# Mutational analysis of a nanobody designed against ComG operon protein 7

Target, ComG operon protein 7 from Bacillaceae (possibly a single domain): MPTLFFLLLLTLYLLWQVDYYHREQAYLHNQKNLMHLENLLHIGVQKAVTNHEHDFFIRLPIGDVLGERLEDSEGTYKLKATLRNGKERVATFTVSPSGEMLHYKEGD

Starting nanobody binder, numbered sequentially along the chain: QLQLVESGGGLVQAGGSMRLSCAASGTISDYLVGWHRQAPGKQRELVAKIYDTITLYDDSVKGRFTISRDNTKNTVYLQMNSLKVEDTAVYYCAARLLYPGSPTYWGQGTQVTVSS

Structure prediction before any mutation:
Amino acid sequence: MPTLFFLLLLTLYLLWQVDYYHREQAYLHNQKNLMHLENLLHIGVQKAVTNHEHDFFIRLPIGDVLGERLEDSEGTYKLKATLRNGKERVATFTVSPSGEMLHYKEGD
Amino acid sequence: QLQLVESGGGLVQAGGSMRLSCAASGTISDYLVGWHRQAPGKQRELVAKIYDTITLYDDSVKGRFTISRDNTKNTVYLQMNSLKVEDTAVYYCAARLLYPGSPTYWGQGTQVTVSS
Repeated sequence: MPTLFFLLLLTLYLLWQVDYYHREQAYLHNQKNLMHLENLLHIGVQKAVTNHEHDFFIRLPIGDVLGERLEDSEGTYKLKATLRNGKERVATFTVSPSGEMLHYKEGD
Repeated sequence: QLQLVESGGGLVQAGGSMRLSCAASGTISDYLVGWHRQAPGKQRELVAKIYDTITLYDDSVKGRFTISRDNTKNTVYLQMNSLKVEDTAVYYCAARLLYPGSPTYWGQGTQVTVSS
């Protein structure tokens, strides 16, 4: 009677499908966080290009951006984007005299 | 006009810890507050900044220093751990509001000396 065997295979298949679903949801959630952090950093870059103060702070519904112009060199900024859930990302870049972004680097 | 007074500096051995305090004469909850330092013969440089709960650190101190604040005491702290000789400098507290053209208020500074 193979009925119990097919029930076991169906059960293993369903367990595998549940595990796959959970891993896919975690991946999508991580990608959403990365997209929001990237958007926040982009807003910070735009603020640095248009604002001539040494530092700035931007509060948005999805998160915050804190920026500092580093003393020293030709328009170098350090940014920190922080989501409401605490995920964060740092970036450094230079604004040329013509207003172009150069040497953009994420991380730390 | 906001007044800032730094305290907590002194002499410490390399690898040691020290906590600096910046006491403000008024409410600092809306201020962007930072610690800066100036070693002899060098330019003043950023160490750490805080606005609300958001912090930013210079790469040279990240993981060793922690900025925090207590709005009920109008005080901002800099916890310095794993101190190195190159951390020797005068440490200044600075604060400003975020509107364009807001003045920056500076403290008098406190000396931190790290001996090997």

All structures and outcomes are computational predictions, and none is measured in an assay.

## Step 1. p.Lys49Val

In the presence of p.Lys49Val, predicted binding appears greatly diminished. Binder Lys49, in CDR2, forms salt bridges with target Asp55 and Glu68, whereas the variant cannot be placed reliably. Valine presumably lacks both the reach and the charge to pair with these acids.

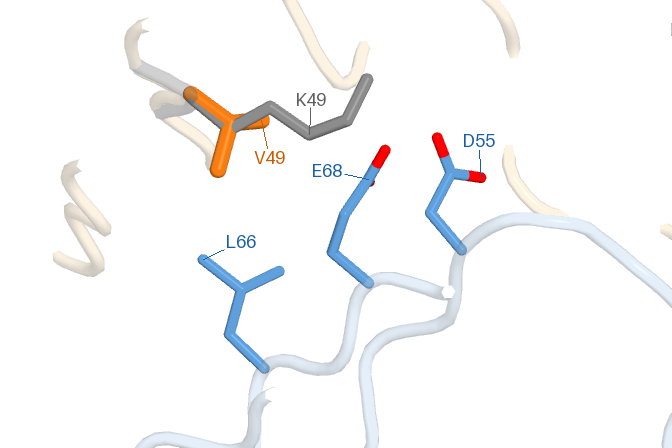
Binder p.Lys49Val overlaid on the baseline pose, with the old side chain gray, the new one orange, and target Asp55, Leu66 and Glu68 blue. Only one of the repeated predictions is pictured each time, with dashes for its possible hydrogen bonds; the text goes by what most predictions agree on, which may be fewer bonds.

## Step 2. p.Leu32Gly and p.Pro100Gly

With p.Leu32Gly and p.Pro100Gly, the modelled association seems to deteriorate sharply. Binder Leu32 (CDR1) rests against target Asp55, and binder Pro100 (CDR3) grazes target Glu53. The variant's placement is uncertain, perhaps because the glycines remove packing and loosen both loops.

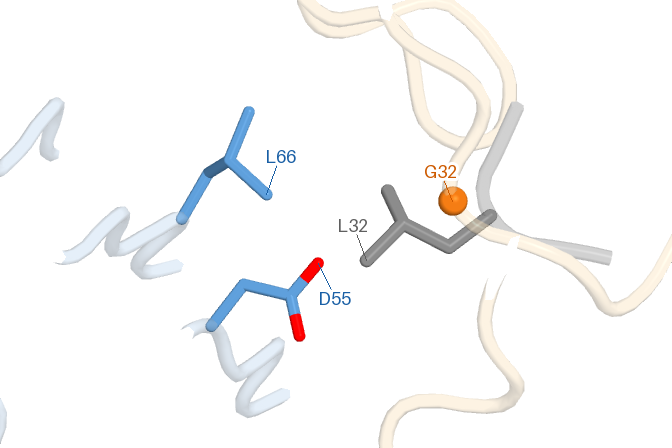
Binder p.Leu32Gly with target Asp55 and Leu66.

## Step 3. p.Asp52Ser and p.Ile54Tyr

There is reason to expect that p.Asp52Ser with p.Ile54Tyr makes binding much weaker. In CDR2, binder Asp52 pairs with target Arg59, and binder Ile54 lies against target Phe57, Leu66 and Thr82. No dependable complex emerges; lost charge, aromatic bulk or both could be responsible.

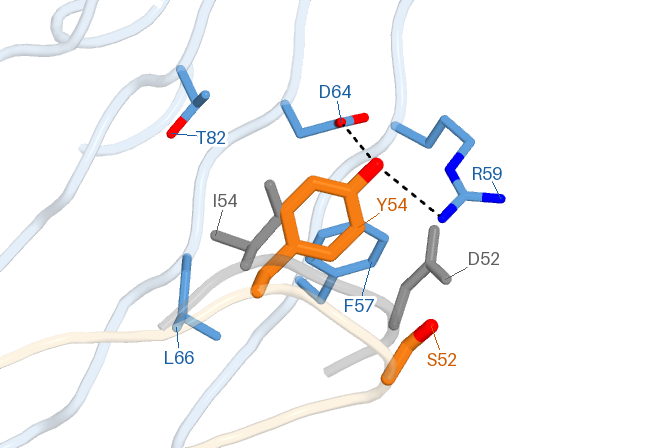
Binder p.Asp52Ser and p.Ile54Tyr with target Phe57, Arg59 and Leu66.

## Step 4. p.Ile54Val

The p.Ile54Val variant is predicted to bind more strongly and becomes the baseline. Valine retains the contacts with target Phe57 and Leu66 and exchanges target Thr82 for Asp64. One carbon smaller but still β-branched, it may fit this largely hydrophobic strand surface more comfortably.

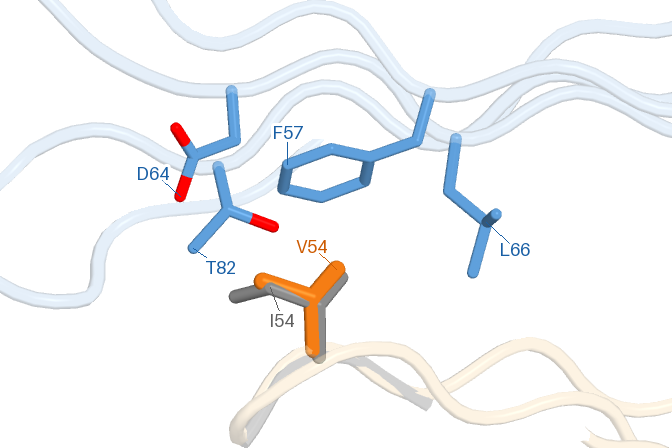
Binder p.Ile54Val with target Phe57, Asp64, Leu66 and Thr82.

## Step 5. p.Leu56Gln

The p.Leu56Gln variant, modelled with the target, is seemingly a far weaker binder. Binder Leu56 (CDR2) contacts target Leu66 and Lys78, while glutamine yields no reliable arrangement. Its amide is probably a poor partner for leucine and the hydrocarbon stem of lysine.

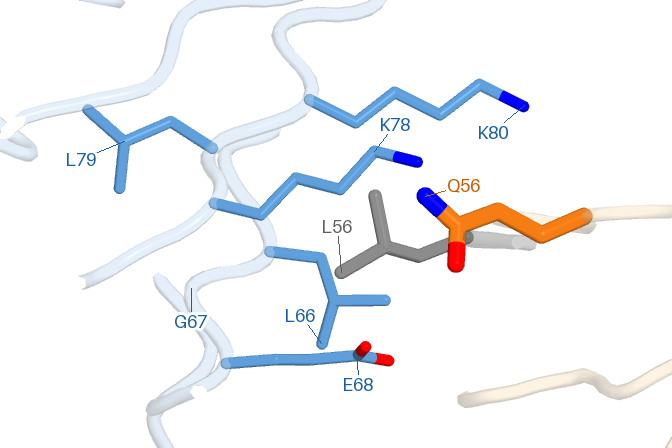
Binder p.Leu56Gln with target Leu66, Lys78 and Lys80.

## Step 6. p.Leu32Pro

In the presence of p.Leu32Pro, computed binding appears severely diminished. In this baseline, binder Leu32 touches both Asp55 and Phe56 of the target. Proline leaves the complex ill defined, possibly by shortening the side chain and constraining CDR1.

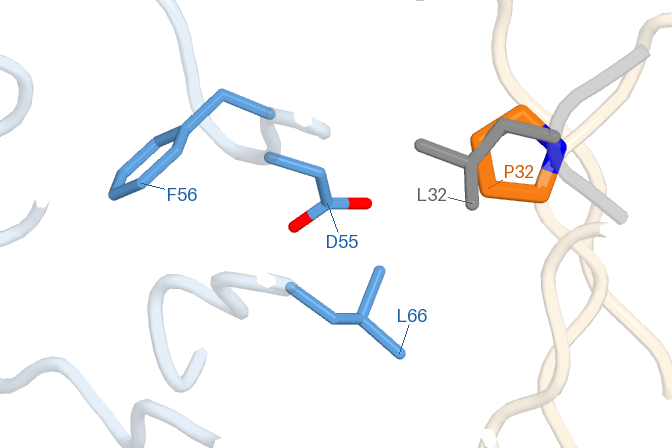
Binder p.Leu32Pro with target Asp55 and Phe56.

## Step 7. p.Tyr51Val and p.Val54Glu

With p.Tyr51Val and p.Val54Glu, the predicted association seems to deteriorate greatly. Binder Tyr51 and Val54 both meet target Phe57, and the variant has no clear docking position. Removing the aromatic ring may cost packing, and glutamate may repel target Asp64.

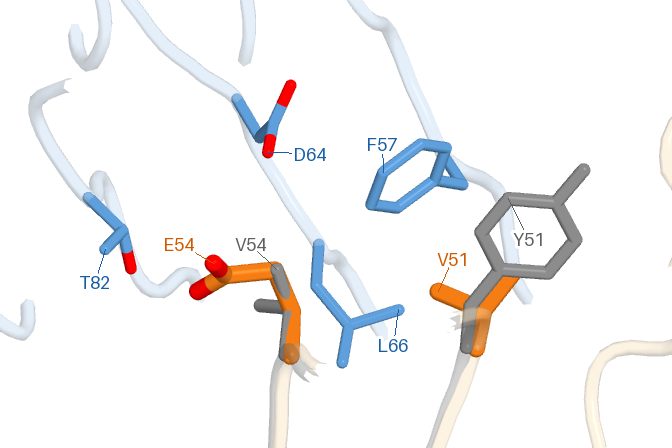
Binder p.Tyr51Val and p.Val54Glu overlaid on the baseline pose, with target Phe57, Asp64 and Leu66.

## Step 8. p.Arg96Asp and p.Ser102Asn

There is reason to expect that p.Arg96Asp with p.Ser102Asn makes binding far weaker. In CDR3, binder Arg96 forms salt bridges with target Glu53 and Asp55 and hydrogen-bonds to the latter's backbone; binder Ser102 has no persistent contact. The new contacts are uncertain. Charge repulsion is plausible, although the mutations are not separated.

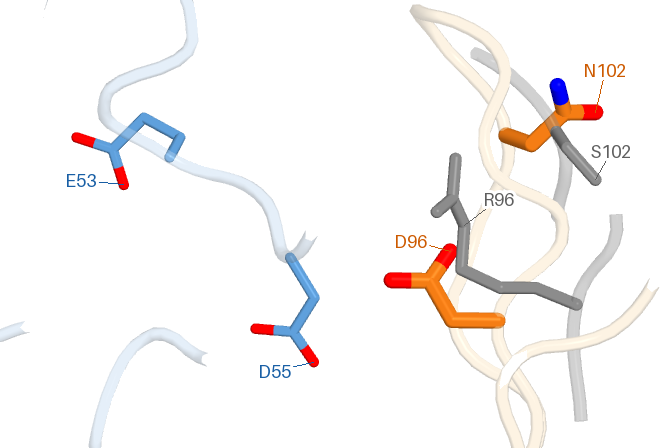
Binder p.Arg96Asp and p.Ser102Asn with target Glu53 and Asp55.

## Step 9. p.Leu56Val

The p.Leu56Val variant is predicted to bind much less strongly. No credible interface replaces the one in which leucine meets target Leu66 and Lys78. Hydrophobicity alone seems insufficient, and leucine's length and shape probably matter too.

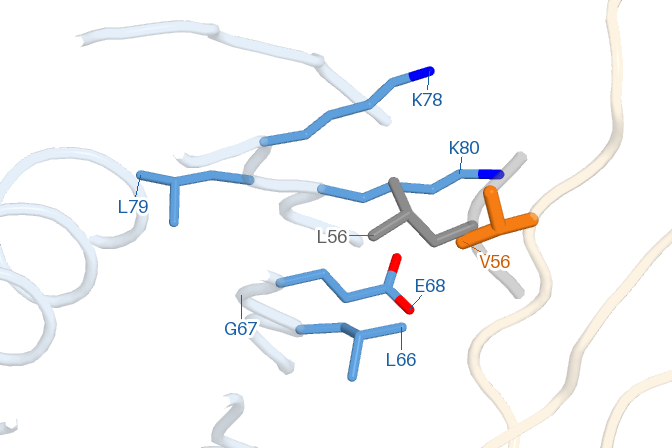
Binder p.Leu56Val with target Leu66, Lys78 and Lys80.

## Step 10. p.Arg96Lys

Modelled in complex, the p.Arg96Lys variant is seemingly a much weaker binder. Lysine preserves the charge that complements target Glu53 and Asp55, yet the binder's position becomes uncertain. This suggests a need for the reach and multiple hydrogen-bond donors of arginine's guanidinium group.

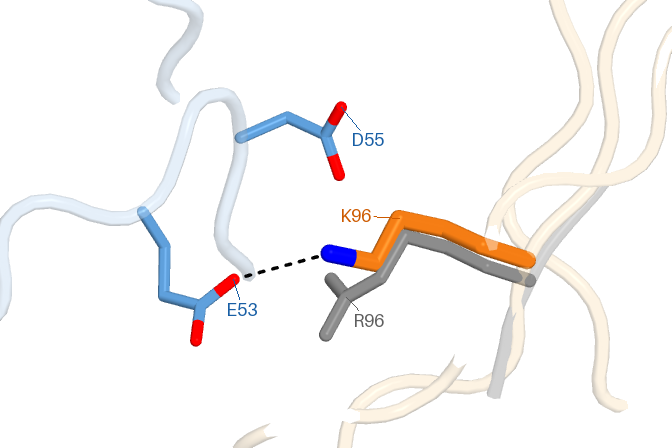
Binder p.Arg96Lys with target Glu53 and Asp55.

## Step 11. p.Leu32Asn and p.Thr55Trp

In the presence of p.Leu32Asn and p.Thr55Trp, predicted binding appears sharply diminished. Binder Thr55 hydrogen-bonds to target Lys80, partly through backbone. The variant lacks a dependable geometry: tryptophan might crowd this close approach, and asparagine might pack poorly against target Asp55 and Phe56.

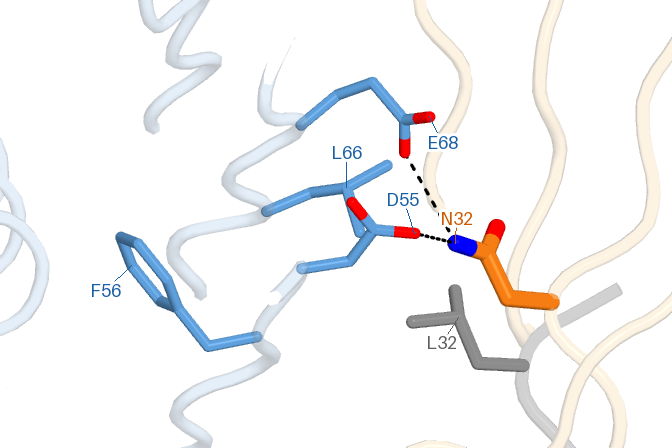
Binder p.Leu32Asn with target Asp55 and Phe56.

## Step 12. p.Lys49Arg and p.Leu56Trp

With p.Lys49Arg and p.Leu56Trp, the computed association seems to deteriorate severely. Binder Lys49 and Leu56 both lean on target Leu66, so two larger side chains may overfill the space despite the conserved charge. The variant's placement is too uncertain to confirm this.

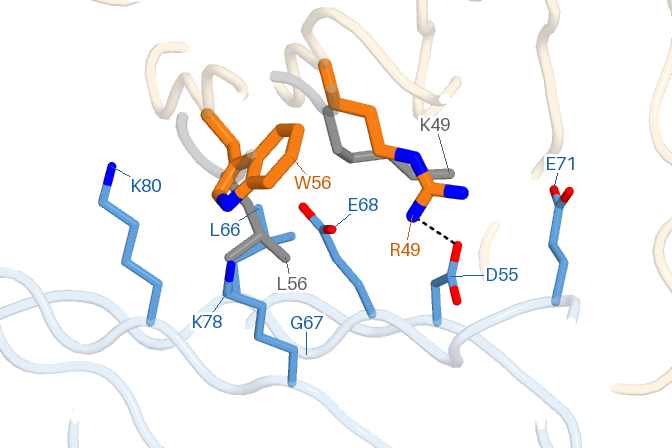
Binder p.Lys49Arg and p.Leu56Trp with target Asp55, Leu66, Glu68 and Lys78.

## Step 13. p.Arg96Tyr and p.Gly101Ser

There is reason to expect that p.Arg96Tyr with p.Gly101Ser makes binding much weaker. Tyrosine cannot reproduce the arginine's salt bridges, and serine may disturb the backbone hydrogen bond from binder Gly101 to target Glu53. No replacement contacts can be assigned.

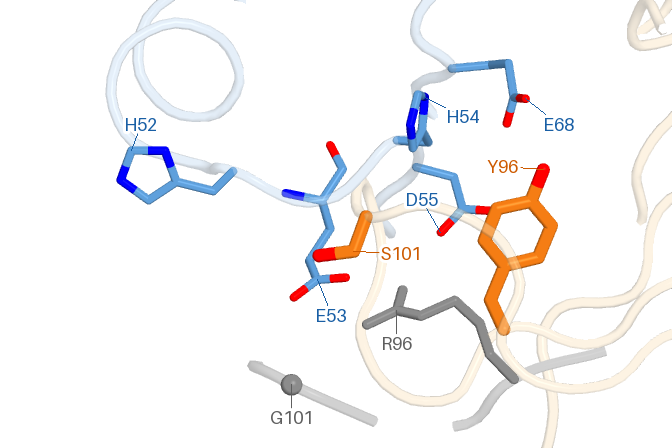
Binder p.Arg96Tyr and p.Gly101Ser overlaid on the baseline pose, with target Glu53, His54 and Asp55.

## Step 14. p.Val54Leu

The p.Val54Leu variant is expected to bind far less strongly. Valine fits against target Phe57, Asp64 and Leu66, whereas leucine gives no convincing complex. Because the equally large isoleucine is accommodated in the starting design, branching at the β-carbon probably matters.

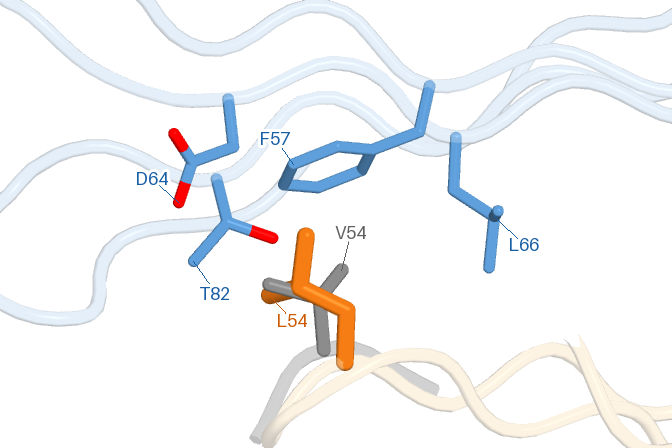
Binder p.Val54Leu with target Phe57, Asp64 and Leu66.

## Step 15. p.Val54Ile and p.Pro100Tyr

The variant with p.Val54Ile and p.Pro100Tyr is, as modelled, seemingly a far weaker binder. Isoleucine reverses step 4, but unlike the starting design this variant cannot be positioned reliably. Replacing the rigid proline near target Glu53 may therefore contribute, although its marginal contact does not explain why.

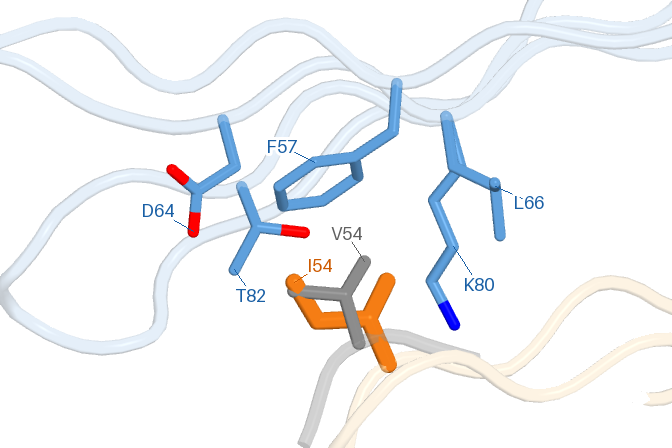
Binder p.Val54Ile with target Phe57, Asp64 and Leu66.

## Step 16. p.Asp58Asn and p.Leu98Lys

In the presence of p.Asp58Asn and p.Leu98Lys, predicted binding appears greatly enhanced, and both join p.Ile54Val in the baseline. Binder position 58 (CDR2) has no persistent target contact before or after, and position 98 (CDR3) gives up its packing against target Phe57.

Elsewhere, binder framework residues gain contacts: His36 and Arg44 with target Glu71, and Leu46 with target Leu70. Binder Tyr57 loses its backbone hydrogen bond to target Lys78. Both mutations make the binder more positive, which may suit this acid-rich site, but their own contacts do not explain the gain and neither can be credited alone.

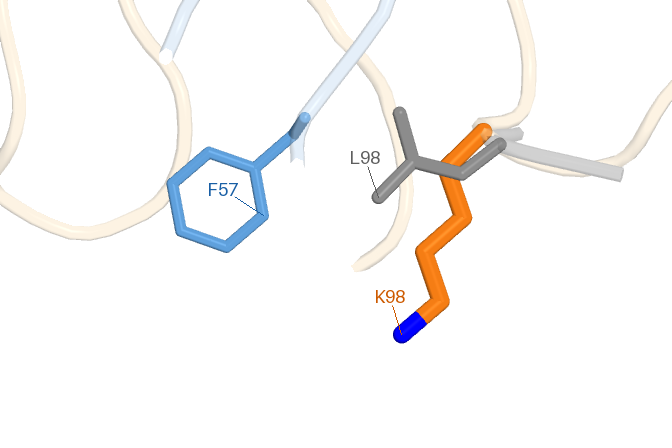
Binder p.Leu98Lys with target Phe57.

## Step 17. p.Leu32Ile and p.Val54Asn

With p.Leu32Ile and p.Val54Asn, the modelled association seems to deteriorate greatly against the new baseline. The interface becomes indeterminate. Asparagine would bring a polar group to target Phe57 and Leu66, and isoleucine may fit target Asp55 and Phe56 less well than leucine.

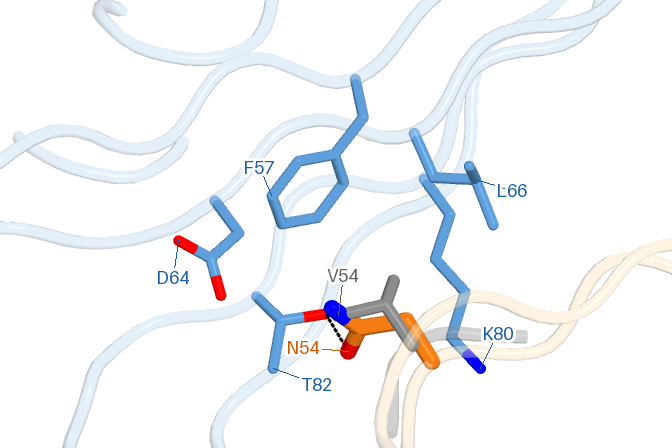
Binder p.Val54Asn with target Phe57, Asp64 and Leu66.

## Step 18. p.Leu32Tyr and p.Val54Leu

There is reason to expect that p.Leu32Tyr with p.Val54Leu makes binding far weaker. No trustworthy arrangement results. Binder Leu54 alone is strongly unfavorable in step 14, so any further cost of tyrosine beside target Asp55 and Phe56 remains unknown.

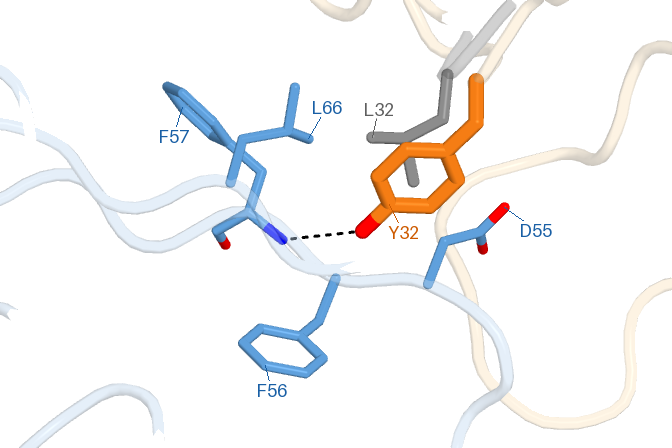
Binder p.Leu32Tyr with target Asp55, Phe56 and Phe57.

## Step 19. p.Leu56Lys and p.Pro100Ser

Modelled with the target, the variant carrying p.Leu56Lys and p.Pro100Ser is seemingly a much weaker binder. Binder Leu56 now sits against target Leu66, Gly67, Lys78 and Lys80, where another lysine could be repelled, while serine may loosen CDR3. The variant's own contacts are unresolved.

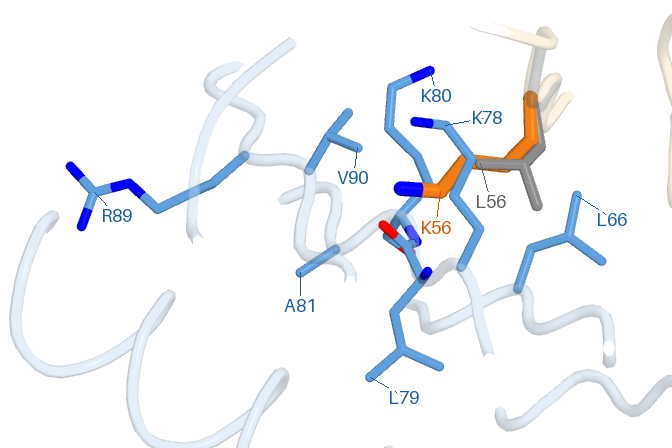
Binder p.Leu56Lys overlaid on the baseline pose, with target Leu66, Lys78 and Lys80.

## Final design and target preferences

The best design carries p.Ile54Val, p.Asp58Asn and p.Leu98Lys. It is predicted to bind far more strongly than the starting nanobody, with moderate confidence in its interface.

Final sequence: QLQLVESGGGLVQAGGSMRLSCAASGTISDYLVGWHRQAPGKQRELVAKIYDTVTLYNDSVKGRFTISRDNTKNTVYLQMNSLKVEDTAVYYCAARLKYPGSPTYWGQGTQVTVSS

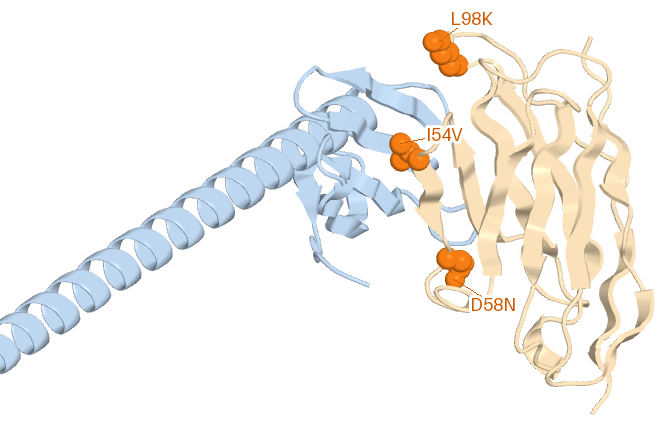
The final complex, with the target pale blue, the binder pale orange and the mutated side chains as orange spheres.

The predictions favor a closely fitted hydrophobic center on the target's strands: binder Val54, small and β-branched, on target Phe57 and Leu66, and binder Leu56 between target Leu66 and Lys78. Binder Tyr51 and Leu32 add packing against target Phe57 and Phe56, respectively.

Around this center they favor complementary charges, notably binder Lys49 at target Asp55 and Glu68, and binder Arg96 at target Glu53 and Asp55. The final model also pairs binder Arg44, Asp52, Asp59 and Lys62 with target Glu71, Arg59, Lys78 and Asp108, respectively, although none is tested alone. Binder Asn58 and Lys98 are favored as a pair.

The predictions argue against valine at binder position 49, proline at 32 and glutamine at 56, and even against conservative exchanges to leucine at 54, valine at 56 or lysine at 96. At these contacts, shape appears to matter alongside charge and hydrophobicity.